Designing a nanobody against a DUF4325 domain protein

A loop tryptophan is the most distinctive residue of this site, lying between a strand and a helix in a surface dotted with basic side chains. The target is a DUF4325 domain-containing protein from Sphingobacteriaceae, possibly just one domain of it, and the binder is a nanobody. All structures and effects on binding here are computed rather than measured, reflecting how a prediction model judges the interface.

Target sequence: MDLMISQVIDGNTAIAPSKGESVHEKIKQALIDQETVILDFTGMELMTTAFLNSAIGQLYAEFSTELLRDKLKIKWISQSDAVLLKKVTDTAKIYFANPADFEGNINERING

Starting nanobody: EVQLVESGGGLVQAGGSLRLSCVASGIDIDDDQMAWYRQPPGNERDWVATIQGGDTLYADSVKGRFTVSRDNAKNTLYLQMNSLEPEDTATYYCWDAEENIWGQGTLVTVSS

Computed backbone of the complex, before any changes:
């Protein structure tokens, strides 16, 4: 399933976590239906780590890293947005693997 | 760990050809968005070509002369460079969007 972020959020600026939740729910439903999701970054002008964590980072609470690597693919992402996404996904992997240690690190990773 | 290693650069006369390779280890690059960039001496890193699934895109300056391709069995991305010009002189880098990781680069020098 191709999922275009700009169409889901009806815009090209992805700042608010609530817009990220809309993307999250569409990804989640497709993964539950055992579909491969291709997340399309075409047309995105501004993205924040808050949006990306809500849309993608929180998926690591519900799905394994292996499943997400296999079933959640990205296309047409800018190099600068790929940097932000990697920070978000790396933080999410650590957080959901070691929740007891999370409080000591969350402010450094999310606010940085 | 995840690594990308470029090779195949060298000195070539204008009008000549080279094929660059980017061997990935620690990840399976199958269906990843991947790209070639180049950094001319004293300049910023410029986008050259992108591959995503079966789709390819090229910078206008290289269209018709360069071809990006992928061999999934060898976990290798290629850049075939034909009709080389002195302006193509640069260090060439491969990039993987899923991991936001760069190779170390391979130098291409095109002499007139």
């Amino acid at each position: 399933m191709d999922l275009m972020i700009s169409q889901v959020i009806d815009g090209n600026t992805a700042i608010a976590p609530s817009k990220g939740e809309s993307v999250h729910e569409k990804i989640k439903q497709a993964l539950i239906d055992q579909e491969t999701v291709i997340l399309d970054f075409t047309g995105m002008e501004l993205m924040t780590t808050a949006f990306l964590n809500s849309a993608i980072g929180q998926l690591y609470a519900e799905f394994s890293t292996e499943l997400l690597r296999d079933k959640l693919k990205i296309k047409w992402i800018s190099q600068s947005d790929a940097v932000l996404l990697k920070k978000v996904t790396d933080t999410a992997k650590i957080y959901f693997a070691n929740p007891a240690d999370f409080e000591g690190n969350i402010n450094e990773r999310i606010n940085g | 760990e995840v690594q990308l290693v470029e090779s195949g650069g060298g000195l070539v006369q204008a009008g000549g050809s080279l094929r660059l390779s980017c061997v990935a280890s620690g990840i399976d690059i199958d269906d990843d968005q991947m790209a070639w960039y180049r950094q001319p001496p004293g300049n910023e890193r410029d986008w050259v070509a992108t591959i995503q699934g079966g789709d390819t895109l090229y910078a206008d300056s290289v269209k018709g002369r360069f071809t990006v391709s992928r061999d999934n069995a060898k976990n290798t991305l290629y850049l075939q460079m034909n009709s080389l010009e002195p302006e193509d002189t640069a260090t060439y880098y491969c990039w993987d969007a899923e991991e936001n990781i760069w190779g170390q680069g391979t130098l291409v020098t095109v002499s007139s």

Numbering runs sequentially along each chain, not by an antibody scheme. At the start, binder Q33 in CDR1 and T50, Q52, D55 and L57 in CDR2 gather around that tryptophan, target W76. CDR3 reaches from target R69 and I74 to the helix carrying Q79, A82, V83 and K86. Every mutation is made in the nanobody, on the best version so far, and is judged against that working design.

N100→E, in CDR3, scores far above the starting design. The asparagine hydrogen-bonds to target Q79 and rests against V83 and K86; the glutamate does the same and also reaches A82. Its extra length probably fits the helix better, and a negative charge may suit the neighborhood of K86, although no salt bridge appears between them. E100 is carried forward.

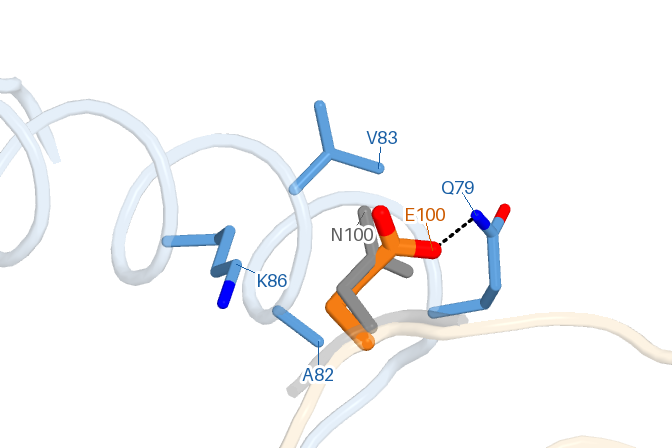
N100→E beside target Q79, A82, V83 and K86, with the old side chain in gray, the new one in orange and target residues in blue. Throughout, dashed lines are the polar contacts of just the one model drawn; some don't hold up in repeat predictions, and the text doesn't count them.

D55→E + E100→D underperforms the working design in silico. Binder E55 in CDR2 still touches target W76, and binder D100 retains the hydrogen bond to target Q79 and the other helix contacts. Both charges are conserved, so side-chain length may matter, but the contacts neither explain the drop nor single out either mutation.

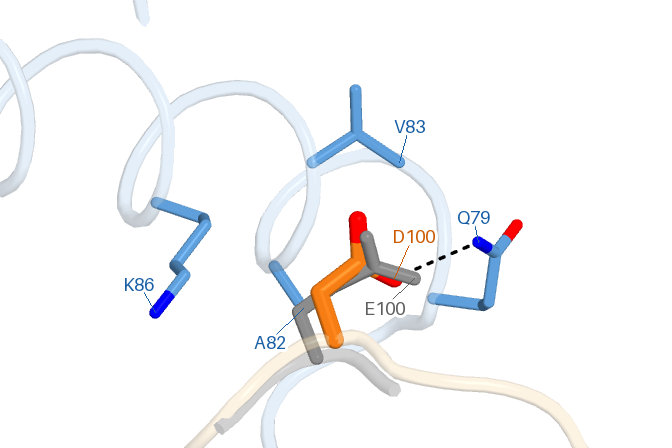
E100→D with target Q79, A82, V83 and K86.

W95→R, in CDR3, is predicted to weaken binding greatly. The tryptophan lies against target Q79 and A82, and with arginine the model cannot place the nanobody reliably. A flexible, charged chain is presumably a poor substitute for a broad ring at this end of the helix.

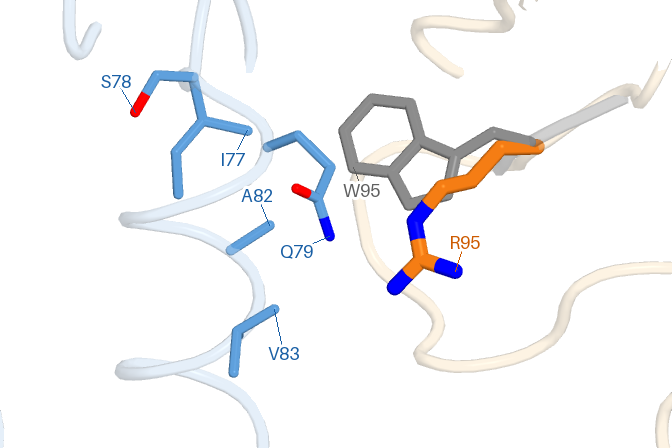
W95→R laid onto the earlier design's pose, with target I77, S78, Q79, A82 and V83.

L57→F, in CDR2, scores far below the working design. The leucine makes a nonpolar contact with target W76, while the phenylalanine variant has no dependable pose. Aromatic rings can pair favorably, but this spot may lack the room or the angle for it.

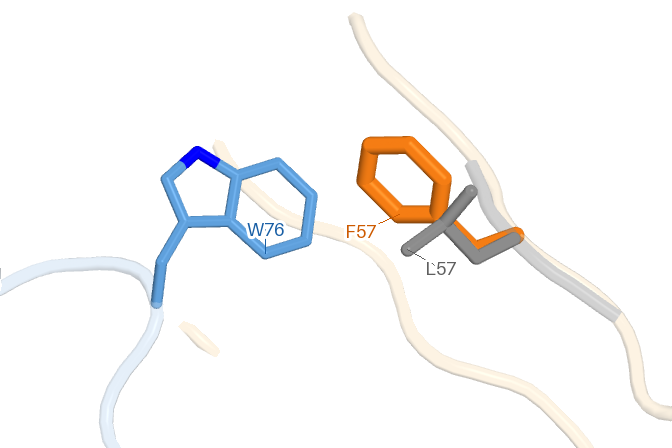
L57→F laid onto the earlier design's pose, next to target W76.

D32→S + E98→D underperforms in silico. In CDR1, binder D32 forms a salt bridge with target K73, whereas serine finds no lasting partner. In CDR3, binder E98 lies along target K73 and I74 and hydrogen-bonds to the I74 backbone, while the shorter aspartate only grazes I74. Both mutations give up contact with the same strand, and either could account for the result.

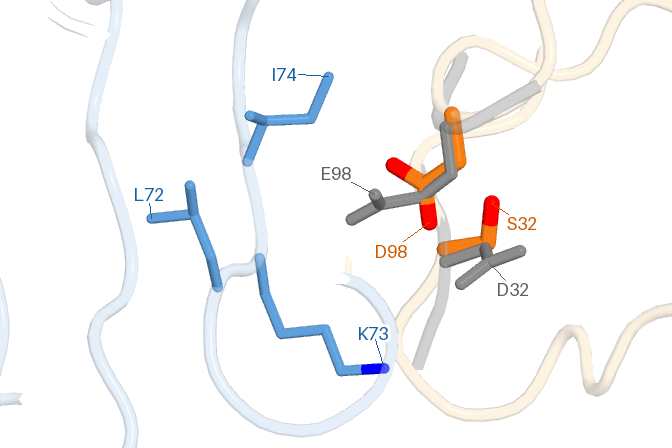
D32→S + E98→D with target L72, K73 and I74.

Q52→A, in CDR2, is predicted to strengthen binding. The glutamine touches target K75 and W76, and alanine keeps only W76. Elsewhere, however, binder Q33 now meets target K75, and backbone hydrogen bonds link binder D28 to target R69 and binder D30 to target K73. Trimming the side chain may let CDR1 settle closer. A52 joins E100 in the working design.

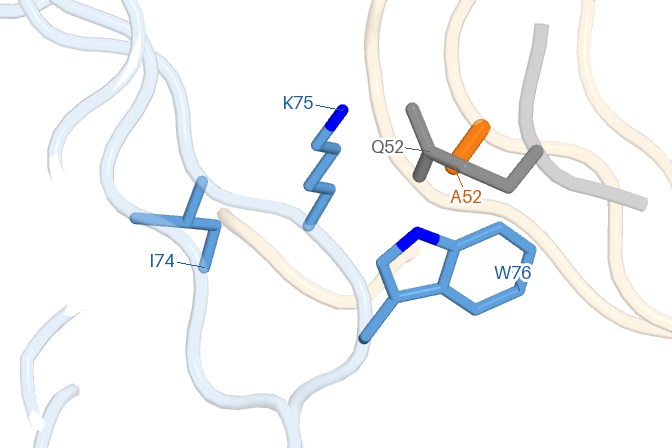
Q52→A with target I74, K75 and W76.

A97→F, in CDR3, underperforms by a wide margin in silico. The alanine just brushes target I74, I77 and A82, and with phenylalanine the predicted complex becomes uncertain. Light contact need not mean an empty pocket, and the gap here is probably too small for a ring.

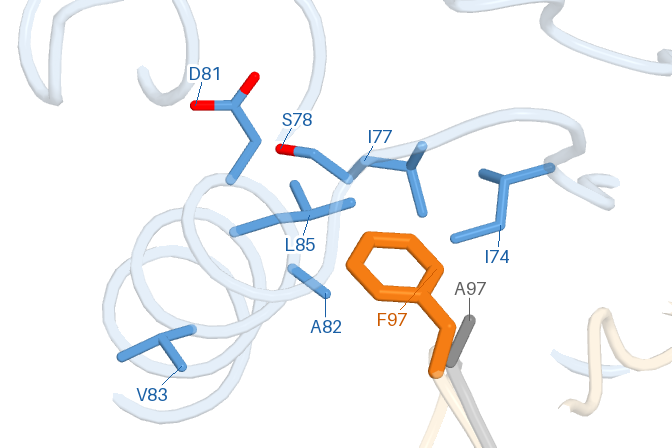
A97→F laid onto the earlier design's pose, with target residues including I74, I77, A82 and L85.

With D32→H, the design scores far below the working design. The aspartate by now forms salt bridges with target R69 and K73, and histidine holds no stable contact. The backbone hydrogen bonds of binder D28 and D30 disappear too, as does a salt bridge from binder E98 to target K73. The acid seems to help hold CDR1 against this basic patch.

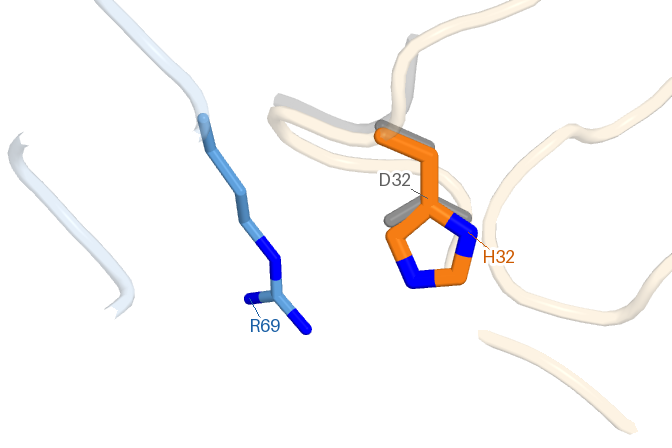
D32→H near target R69, with the old binder laid onto the new pose.

W95→I is predicted to weaken binding sharply. The ring that covers target Q79 and A82 is gone, and no trustworthy pose emerges. Isoleucine is hydrophobic yet fares poorly as arginine does, which suggests that the size and flat shape of tryptophan matter here.

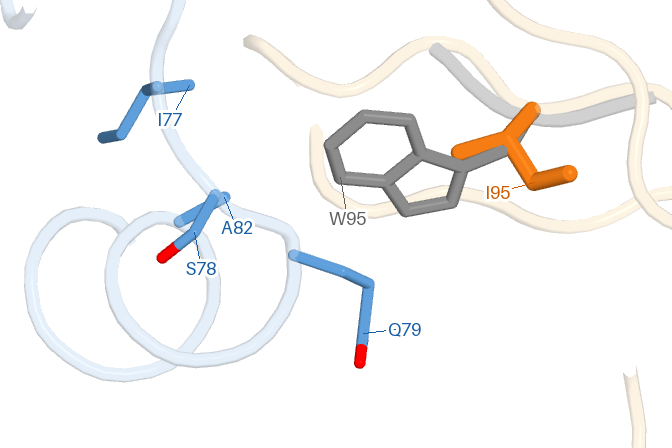
W95→I laid onto the earlier design's pose, with target I77, S78, Q79 and A82.

A52→V + E98→W outperforms the working design in silico. Valine keeps target W76 and restores this position's contact with K75. Binder W98 gives up the glutamate's salt bridges to target R69 and K73 and its hydrogen bond to the I74 backbone, and instead spreads over R69, L72, I74 and L85. The backbone hydrogen bonds of binder D28 and D30 also go, along with the bridge from binder D32 to target K73. Burying nonpolar surface plausibly outweighs these polar losses, though the gain cannot be assigned to either mutation alone. Both are carried forward.

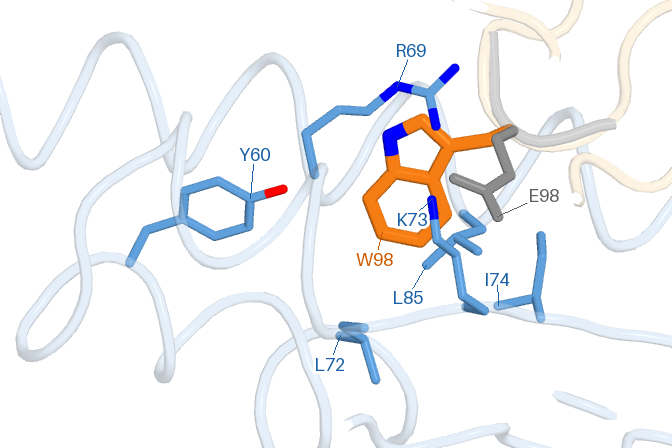
E98→W with target Y60, R69, L72, K73, I74 and L85.

D55→L scores far below this new working design. The aspartate sits against target W76, and leucine leaves the nanobody without a well-defined placement. The old contact does not explain this, since leucine is ordinarily a good neighbor for tryptophan. The aspartate may support the CDR2 turn or complement the site's positive charge.

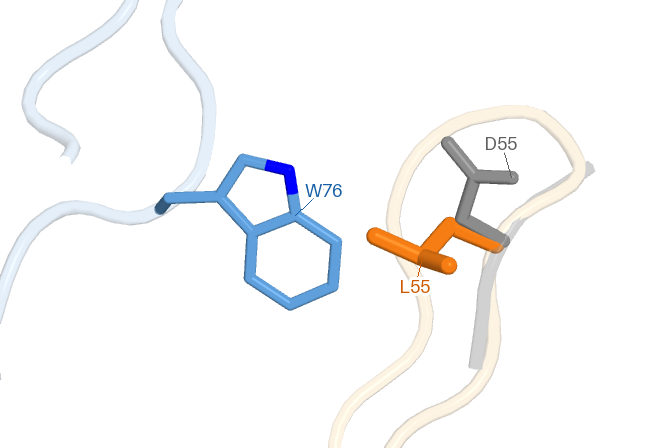
D55→L laid onto the earlier design's pose, beside target W76.

W98→L falls far short of the working design in silico. Leucine still meets target R69 and I74 but no longer reaches L72 or L85. With binder V52 unchanged, this isolates the value of tryptophan over a smaller hydrophobic residue, probably because it spans the whole patch.

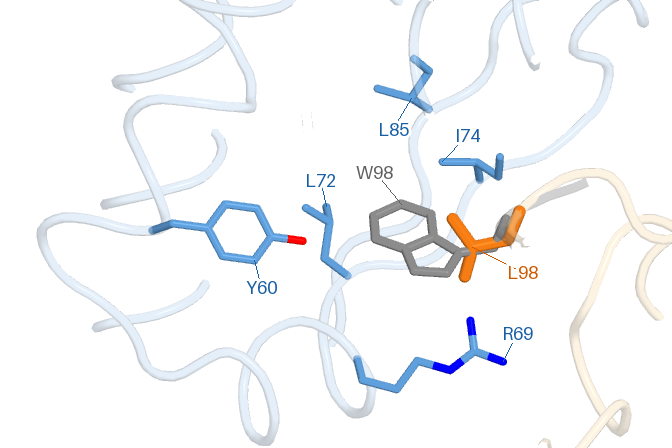
W98→L with target Y60, R69, L72, I74 and L85.

For W98→R, the prediction is much weaker binding. Arginine loses target L72, I74 and L85 and touches only R69, bringing like charges together. The salt bridge from binder D32 to target R69 is lost as well, as is the contact of binder Q33 with target K75. Repulsion likely adds to the cost of uncovering the nonpolar patch.

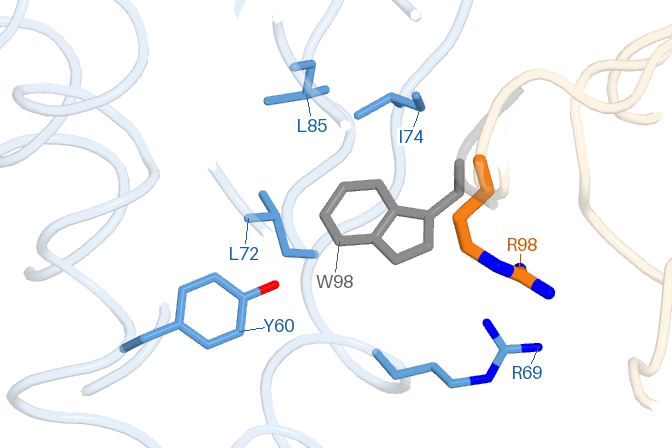
W98→R with target Y60, R69, L72, I74 and L85.

E100→G scores below the working design. Glycine keeps neither the hydrogen bond to target Q79 nor the contacts with A82, V83 and K86. Next door, binder E99 exchanges its salt bridge with target K86 for a backbone hydrogen bond, which apparently does not make up for the missing side chain.

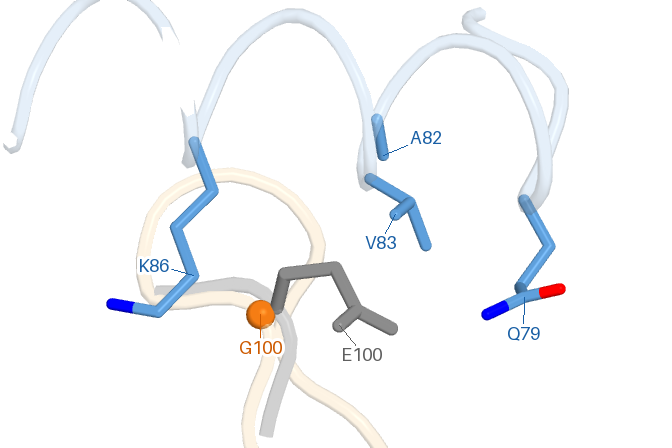
E100→G with target Q79, A82, V83 and K86.

Q33→H is predicted to weaken binding. Like glutamine, histidine lies against target K75 and W76 and hydrogen-bonds to the backbone of W76 and I77, and it even adds packing against I77. The contacts therefore do not explain the decline, though a rigid ring might make the same bonds with poorer geometry.

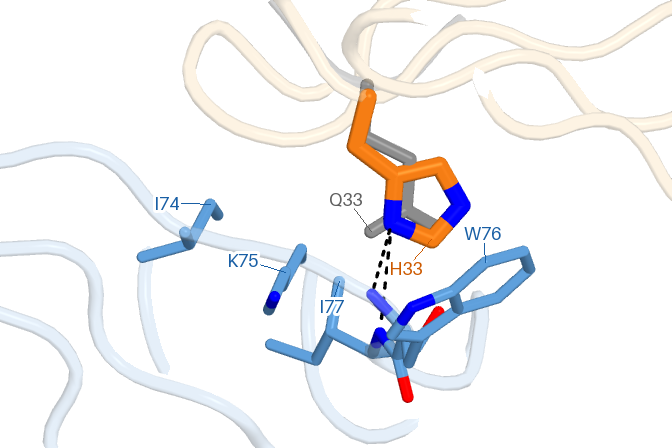
Q33→H with target I74, K75, W76 and I77.

L57→Y + E100→L underperforms heavily in silico. Binder L57 flanks target W76 and binder E100 hydrogen-bonds to target Q79, but the variant gives no reliable complex to compare. A leucine side chain cannot make that bond, and tyrosine recalls the earlier phenylalanine at position 57, so both mutations are suspect.

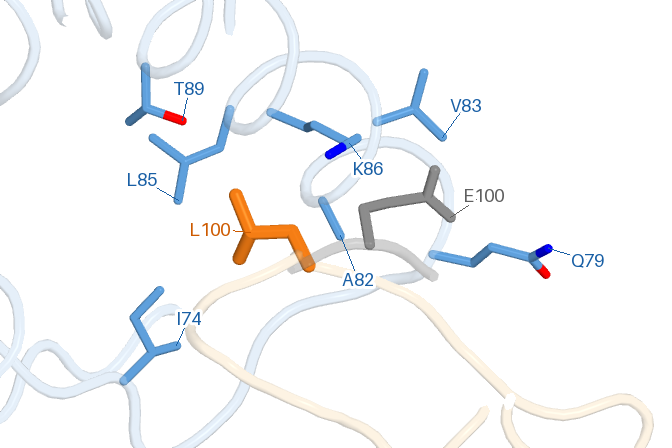
E100→L laid onto the earlier design's pose, with target residues including Q79, A82, V83 and K86.

V52→W scores far below the working design. Valine nestles against target K75 and W76, whereas the new ring meets target I38, K73 and K75 and leaves W76. It seems too large for the space beside the target's own tryptophan, and its new contacts do not compensate.

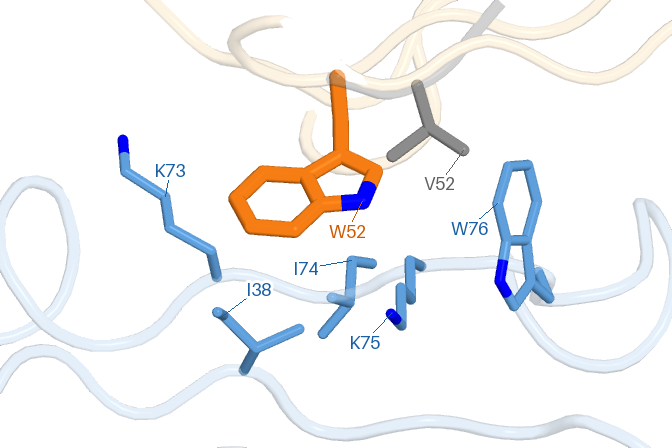
V52→W with target I38, K73, I74, K75 and W76.

The best design overall carries Q52→V + E98→W + N100→E. It scores far above the starting nanobody, and its interface is predicted with confidence.

Final nanobody: EVQLVESGGGLVQAGGSLRLSCVASGIDIDDDQMAWYRQPPGNERDWVATIVGGDTLYADSVKGRFTVSRDNAKNTLYLQMNSLEPEDTATYYCWDAWEEIWGQGTLVTVSS

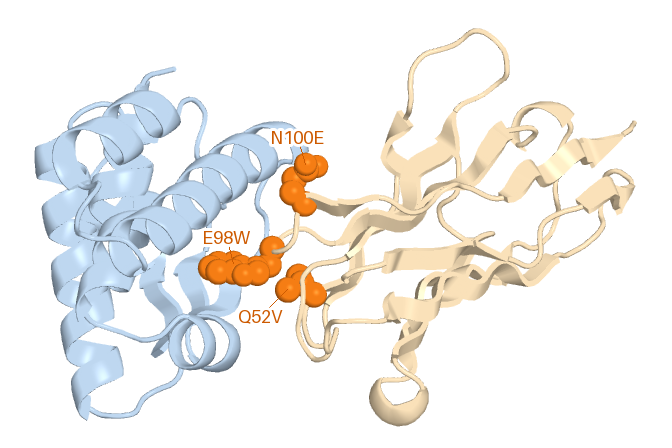
The whole final complex, with the target in pale blue, the binder in pale orange and the side chains that differ from the start as orange spheres.

Around target W76, the predictions favor modestly sized binder side chains: glutamine at 33 to hydrogen-bond to the loop backbone, a small nonpolar residue such as valine or alanine at 52, aspartate at 55 and leucine at 57. Binder T50 also touches target W76, and framework W102 touches target Q79, but neither is tested by mutation.

In CDR3 they favor tryptophan at 95 against target Q79 and A82, tryptophan at 98 across target R69, L72, I74 and L85, and glutamate at 100 to lie along the helix and hydrogen-bond to target Q79. Other acids meet the site's basic residues, with binder D32 paired to target R69 and the untested binder E99 to target R69 and K86.

The predictions disfavor aromatic rings at binder positions 52, 57 and 97, histidine at 32 or 33, leucine at 55 and glycine at 100. They also weigh heavily against exchanging either CDR3 tryptophan for arginine or for a smaller aliphatic side chain.